# Tuning a minibinder against Transcription elongation factor 1 homolog

The target is Transcription elongation factor 1 homolog: TPPPPPPHPAMGRRKSKRKPPPKKKVTGTLETQFTCPFCNHEKSCDVKMDRARNTGVISCTVCLEEFQTPITYLSEPVDVYSDWIDACEAANQ

The starting binder is: GRERQIRILRTMITTLRKILPQLIERLREIAANGDDDEEEQAVIRAKIARIRRKIRRLEAQLARL

Predicted starting complex, target first:
């Protein structure tokens, strides 16, 4: 009988190197909606920060373009947008 | 085409220029809250610097079009 998959690599998952306490400082009024680079609609892009999966997703509600990038507990919606800009820049070269 | 690339670059630059003051304000708020925030201040400063560099790169690309 094959063993069940390991629950999660608890030893490696212990990444205790960077599990800060839950409460951080105030993030202020950082923008969570951005202008889509493809359709140019202002505030059409929403950012979802899935910290349980360490994934940030930005998506446009007009043209439905979507971009996903890894995040950390230090990441904010602006970082996801910045990563999207880098990807768009590479595509335009 | 070229016109599309110009619009995309302008949109990126405009958006990034709107983000910069928000990060600067956040940095000021963190500075007011205490010294335990030095690490967070460094993170925010790095984000500001990254965005400023990105704006310069995009503006240079726009100027070449």
């Amino acid at each position: 009988t094959p063993p069940p998959p390991p629950p999660h690599p608890a030893m490696g998952r212990r990444k205790s190197k960077r599990k800060p306490p839950p409460k951080k400082k105030v993030t202020g009024t950082l923008e969570t909606q951005f202008t889509c680079p493809f359709c140019n609609h202002e505030k059409s892009c929403d950012v979802k920060m899935d910290r349980a999966r360490n994934t940030g997703v930005i998506s446009c509600t007009v043209c439905l373009e979507e971009f996903q990038t890894p995040i950390t507990y230090l990441s904010e919606p602006v970082d996801v947008y910045s990563d999207w800009i880098d990807a768009c820049e590479a595509a335009n070269q | 085409g070229r016109e599309r690339q110009i619009r995309i670059l302008r949109t990126m630059i405009t958006t990034l220029r709107k983000i910069l003051p928000q990060l600067i304000e956040r940095l000021r708020e963190i500075a007011a809250n205490g010294d335990d925030d030095e690490e967070e201040q460094a993170v925010i400063r790095a984000k500001i610097a990254r965005i400023r560099r990105k704006i310069r790169r995009l503006e240079a690309q726009l100027a070449r079009l």

Every structure here, and every rise, fall or tie in binding, is computed rather than measured.

## 1. Position 8

After mutating the binder's I to M at position 8, does predicted binding go down? No, it goes up. On the first helix, isoleucine touches the target's P37, while methionine reaches F38 too. Its longer, flexible chain probably covers this hydrophobic patch better. This becomes the best design so far, on which the next step builds.

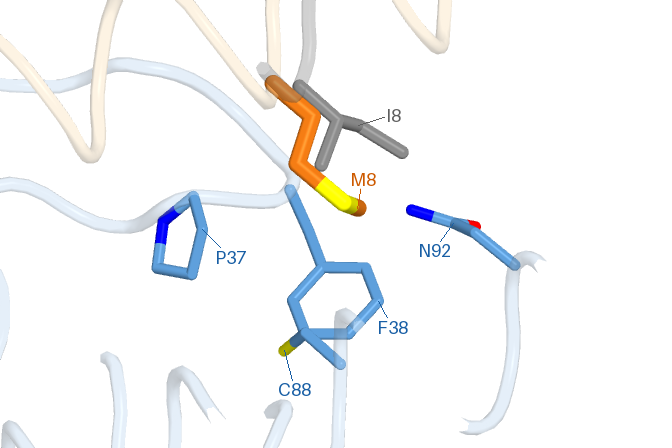
I to M at position 8, with the old side chain gray, the new one orange and target P37, F38, C88 and N92 blue. Throughout, dashed lines are the polar contacts of just the one model drawn; the text counts only contacts that most of the models share.

## 2. Positions 40 and 47

Does E to A at position 40, with K to M at position 47, reduce predicted binding? Yes, sharply, and both are dropped. On the second helix, A40 gains contact with target V26. Methionine rests against target L30, E76 and V78, but gives up lysine's salt bridges to E76 and D79 and its hydrogen bond to the L74 backbone. That loss is a plausible cause, though neither mutation is tested alone.

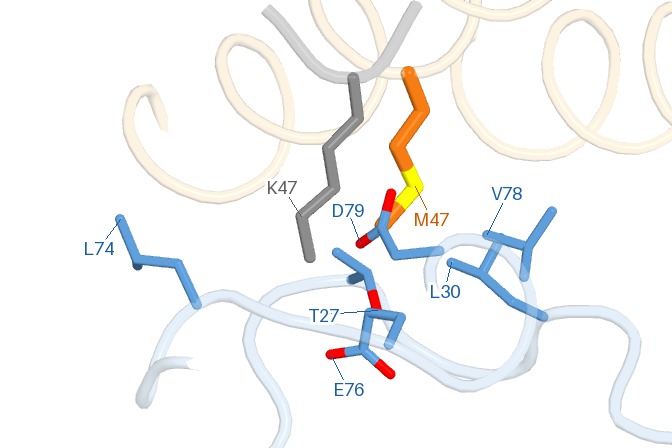
K to M at position 47, near target L30, L74, E76, V78 and D79.

## 3. Position 12

Would M to Y at position 12 hurt the binder's modelled grip? Yes, badly, so methionine stays. M12 lies against target P37 and I85, where a rigid ring may not fit. The tyrosine variant cannot be placed reliably, so this remains a guess.

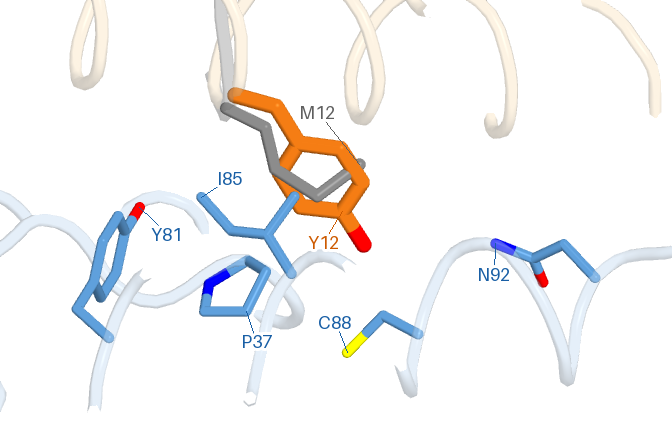
M to Y at position 12, near target P37, Y81 and I85.

## 4. Position 16

How does L to P at position 16 look for binding? Poor: predicted binding deteriorates, and leucine stays. It nestles against target Y81 and I85, whereas proline only grazes Y81. Proline also lacks a backbone hydrogen-bond donor and may distort the first helix.

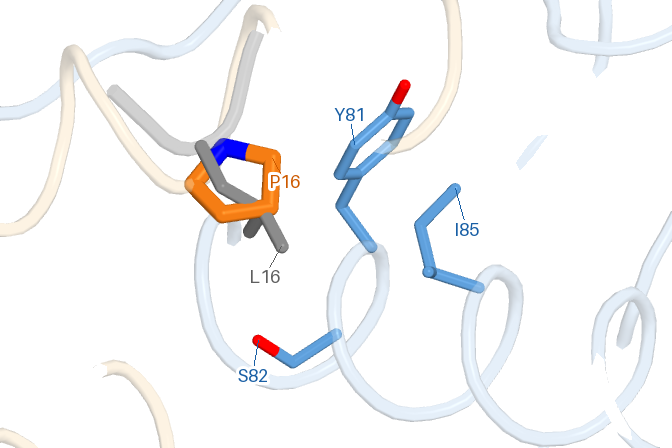
L to P at position 16, near target Y81, S82 and I85.

## 5. Positions 16 and 51

After L to R at position 16 and I to E at position 51, does predicted binding fall? Yes, steeply, and neither is kept. Arginine forms salt bridges with target D86 and E89, and glutamate hydrogen-bonds to S82. But the binder shifts, and its M8 leaves target P37 and F38. The polar gains apparently cannot repay the disturbed hydrophobic fit.

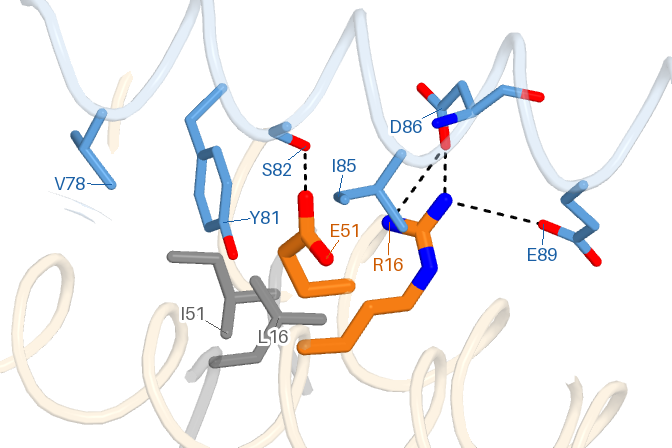
L to R at position 16 and I to E at position 51, near target S82, I85, D86 and E89.

## 6. Positions 18 and 30

Does K to R at position 18, with I to Y at position 30, reduce predicted binding? No, it increases it, and both join the best design so far. Lysine has no lasting partner, while arginine forms a salt bridge with target E31. Position 30 makes no stable contact either way, so arginine is the likelier contributor, though unproven.

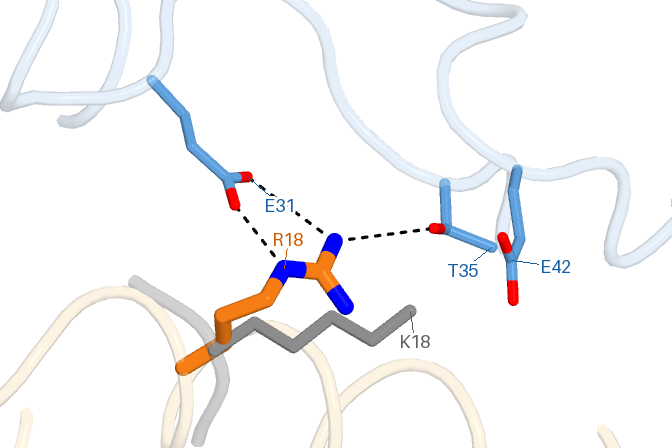
K to R at position 18, near target E31, T35 and E42.

## 7. Positions 33 and 57

Would N to D at position 33, with R to E at position 57, hurt the grip? No, binding is predicted to hold about steady, and neither is adopted. Position 33 has no regular target partner. E57 replaces a salt bridge to target E89 with a like charge, but the binder's K54 pairs with E89 instead, perhaps compensating.

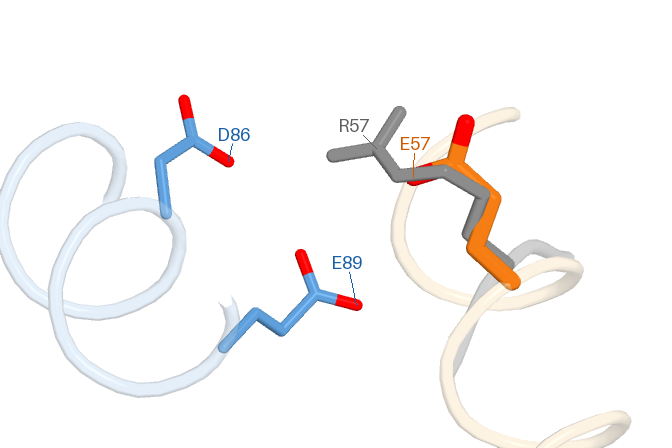
R to E at position 57, near target D86 and E89.

## 8. Position 15

How does T to L at position 15 look? Very poor: predicted binding drops sharply, and the mutation is discarded. Threonine touches target Y81, and leucine adds F34. However, the binder's L16 loses target Y81, and its Q22 loses a hydrogen bond to target E31, suggesting that the extra bulk displaces neighbours.

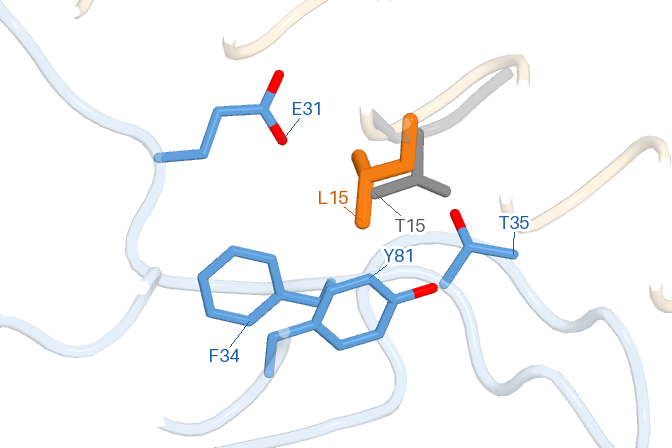
T to L at position 15, near target E31, F34, T35 and Y81.

## 9. Positions 12 and 15

After M to V at position 12 and T to L at position 15, does predicted binding go down? Yes, far down, so both are rejected. Valine keeps target I85 but misses P37. Leucine spreads over target E31, F34, T35 and Y81, yet its neighbours suffer the same losses as before. Shrinking position 12 does not rescue it.

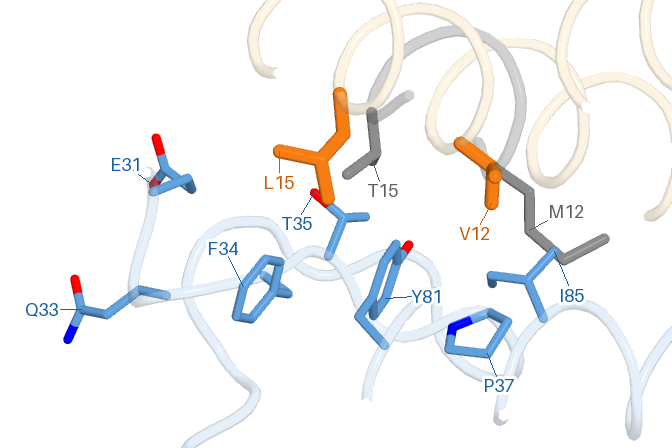
M to V at position 12 and T to L at position 15, near target F34, P37, Y81 and I85.

## 10. Position 22

Does Q to I at position 22 reduce predicted binding? Yes, so glutamine stays. Its amide hydrogen-bonds to both the backbone and side chain of target E31. Isoleucine touches target L30 and Q33 but can make neither bond, and the binder's R18 loses its bridge to E31 too. Glutamine seems to anchor a small polar network.

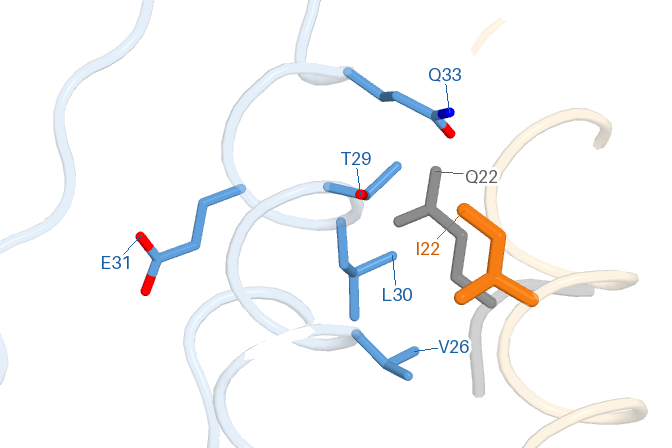
Q to I at position 22, near target L30, E31 and Q33.

## 11. Positions 5 and 54

Would Q to R at position 5, with K to R at position 54, hurt the modelled grip? Yes, greatly, and neither is kept. Position 5 only brushes target N92 either way. R54 keeps the salt bridge to target D86 and adds D83, but loses I85, while the binder's Q22 loses a bond to target E31. These losses may matter, but the blame cannot be divided between the mutations.

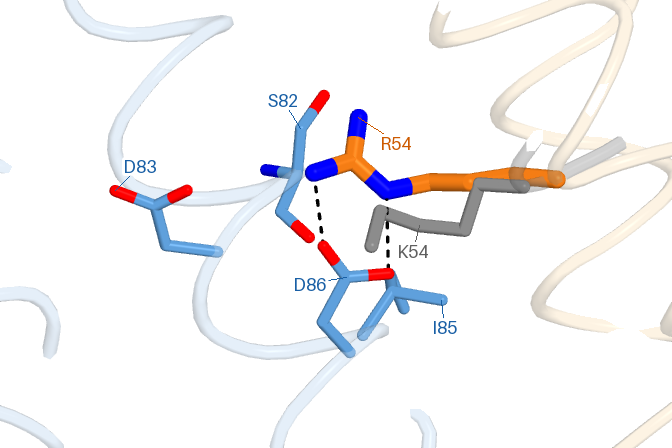
K to R at position 54, near target S82, D83, I85 and D86.

## 12. Positions 11 and 33

How do T to L at position 11 and N to L at position 33 look? Very poor: predicted binding falls steeply, and both are dropped. L11 keeps contact with target T35 but lacks threonine's hydroxyl for bonding to N40, and the binder's M8 slips off target F38. L33 merely skims target K23 and V26, making position 11 the likelier cause.

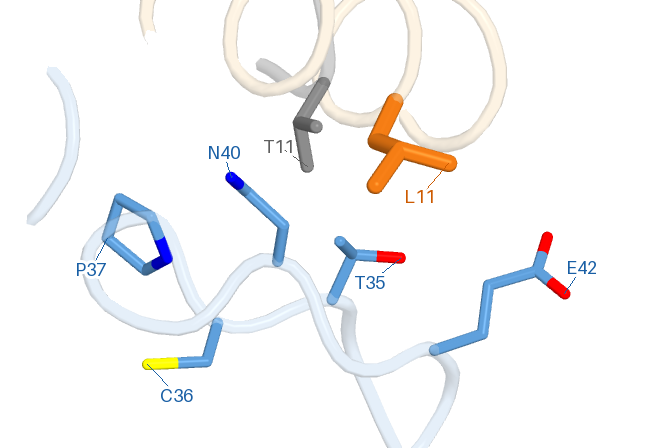
T to L at position 11, near target T35, P37 and N40.

## 13. Positions 9 and 15

After L to Y at position 9 and T to S at position 15, does predicted binding go down? No, it rises, and both enter the best design so far. Tyrosine reaches target N92, where leucine had no stable contact. Serine stays against target Y81 and adds a hydrogen bond to it. Either or both could be responsible.

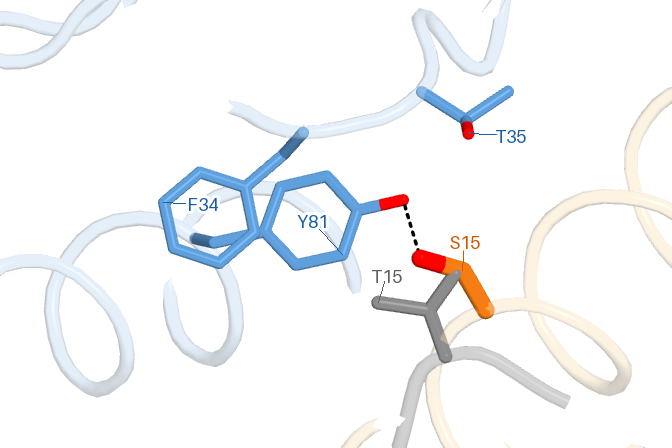
T to S at position 15, near target F34, T35 and Y81.

## 14. Positions 15 and 18

Does S to Y at position 15, with R to H at position 18, reduce predicted binding? Yes, severely, and neither is retained. Tyrosine touches target F34 and trades the hydrogen bond to Y81 for one to the Q33 backbone. Histidine, shorter and mostly neutral, loses arginine's bridge to target E31 and bond to T35. Both crowding and lost charge may contribute.

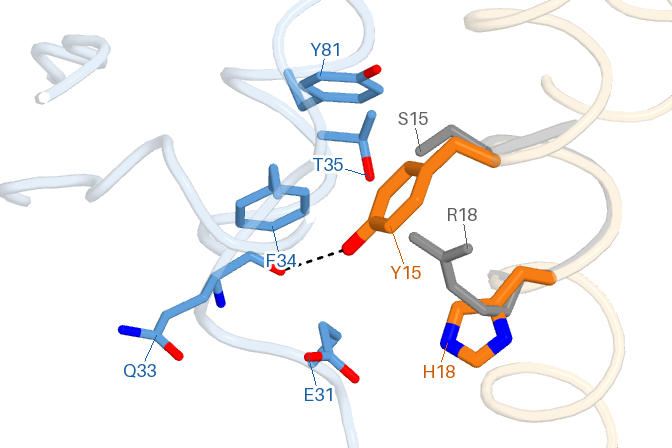
S to Y at position 15 and R to H at position 18, near target E31, Q33, F34, T35 and Y81.

## 15. Position 8

Would M to I at position 8 hurt the modelled grip now? Yes, it would weaken it greatly, so methionine stays. Isoleucine holds target P37 but loses F38, mirroring the first step and supporting the idea that reach matters here.

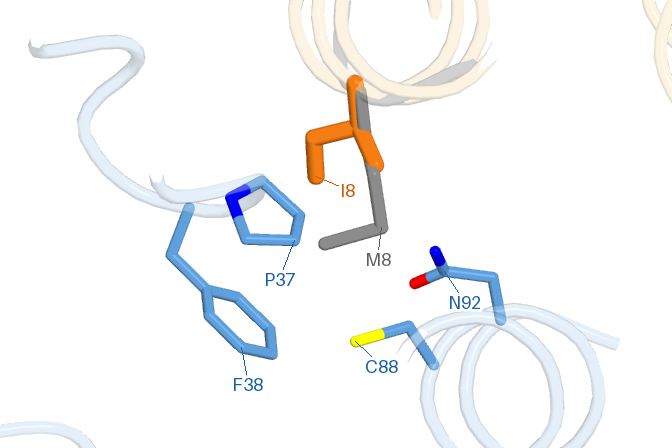
M to I at position 8, near target P37 and F38.

## 16. Position 8

How does M to W at position 8 look? Very poor: predicted binding deteriorates sharply, and tryptophan is rejected. It bonds to the target's P37 backbone and touches C88 and E89, but leaves F38, and the binder's T11 loses its bond to target N40. Size seems no substitute for fit.

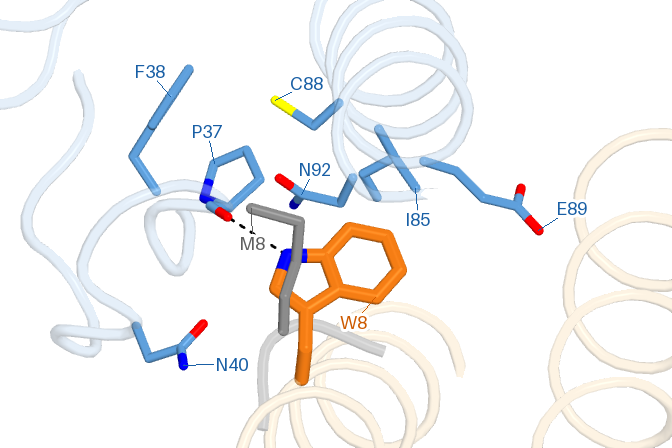
M to W at position 8, near target P37, F38, N40, C88 and E89.

## 17. Position 5

After Q to L at position 5, does predicted binding go down? No, it stays roughly level, and glutamine is retained. Both side chains lie against target N92. The binder's Y9 loses N92, suggesting that its contact there matters little.

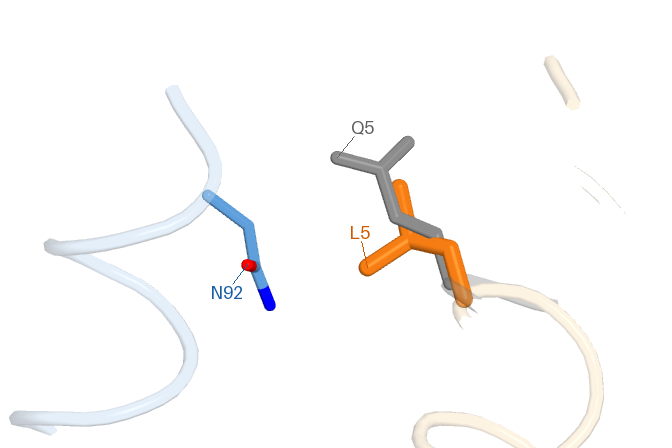
Q to L at position 5, near target N92.

## 18. Position 54

Does K to M at position 54 reduce predicted binding? No, it increases it, and methionine is kept. It gives up the salt bridge to target D86, retains S82 and gains I85. Covering that hydrophobic side chain probably outweighs the lost charge, especially as the binder's R50 and R57 pair with target D86.

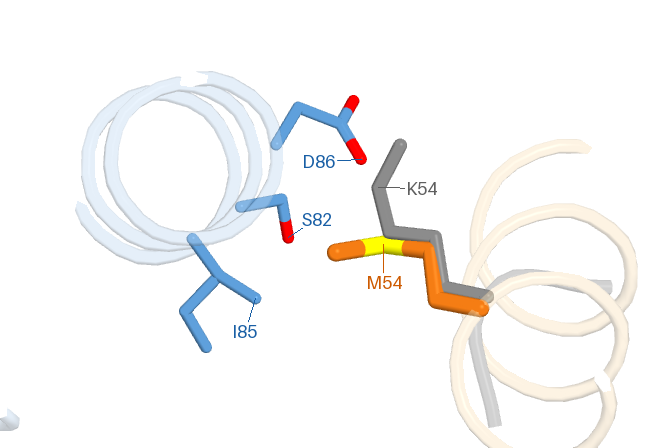
K to M at position 54, near target S82, I85 and D86.

## What the target wants

The best design overall is: GRERQIRMYRTMITSLRRILPQLIERLREYAANGDDDEEEQAVIRAKIARIRRMIRRLEAQLARL

It carries M8, Y9, S15, R18, Y30 and M54, and is predicted to bind far better than the start, with a confidently modelled interface.

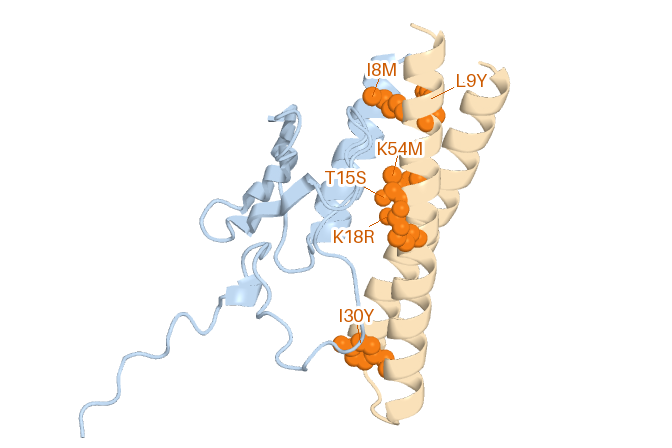
The final complex, with the target pale blue, the binder pale orange and side chains that differ from the start as orange spheres.

The predictions favor a hydrophobic centre: flexible methionines at binder positions 8, 12 and 54 over target P37, F38 and I85, with the binder's L16 and I19 alongside. They favor small hydroxyl side chains at 11 and 15, bonding to target N40 and Y81, and arginine at 18 with glutamine at 22 facing target E31. On the second helix, positive charges at 47 and 50 meet target E76, D79, D83 and D86, while positions 5 and 57 appear more tolerant.

The predictions disfavor large rings at 8 and 12, isoleucine at 8, bulk at 15, proline at 16 and loss of the amide at 22. Paired mutations also caution against charge at 16, arginine at 54 and nonpolar replacements at 11 or 47. A new contact is often not worth having when it pulls established ones apart.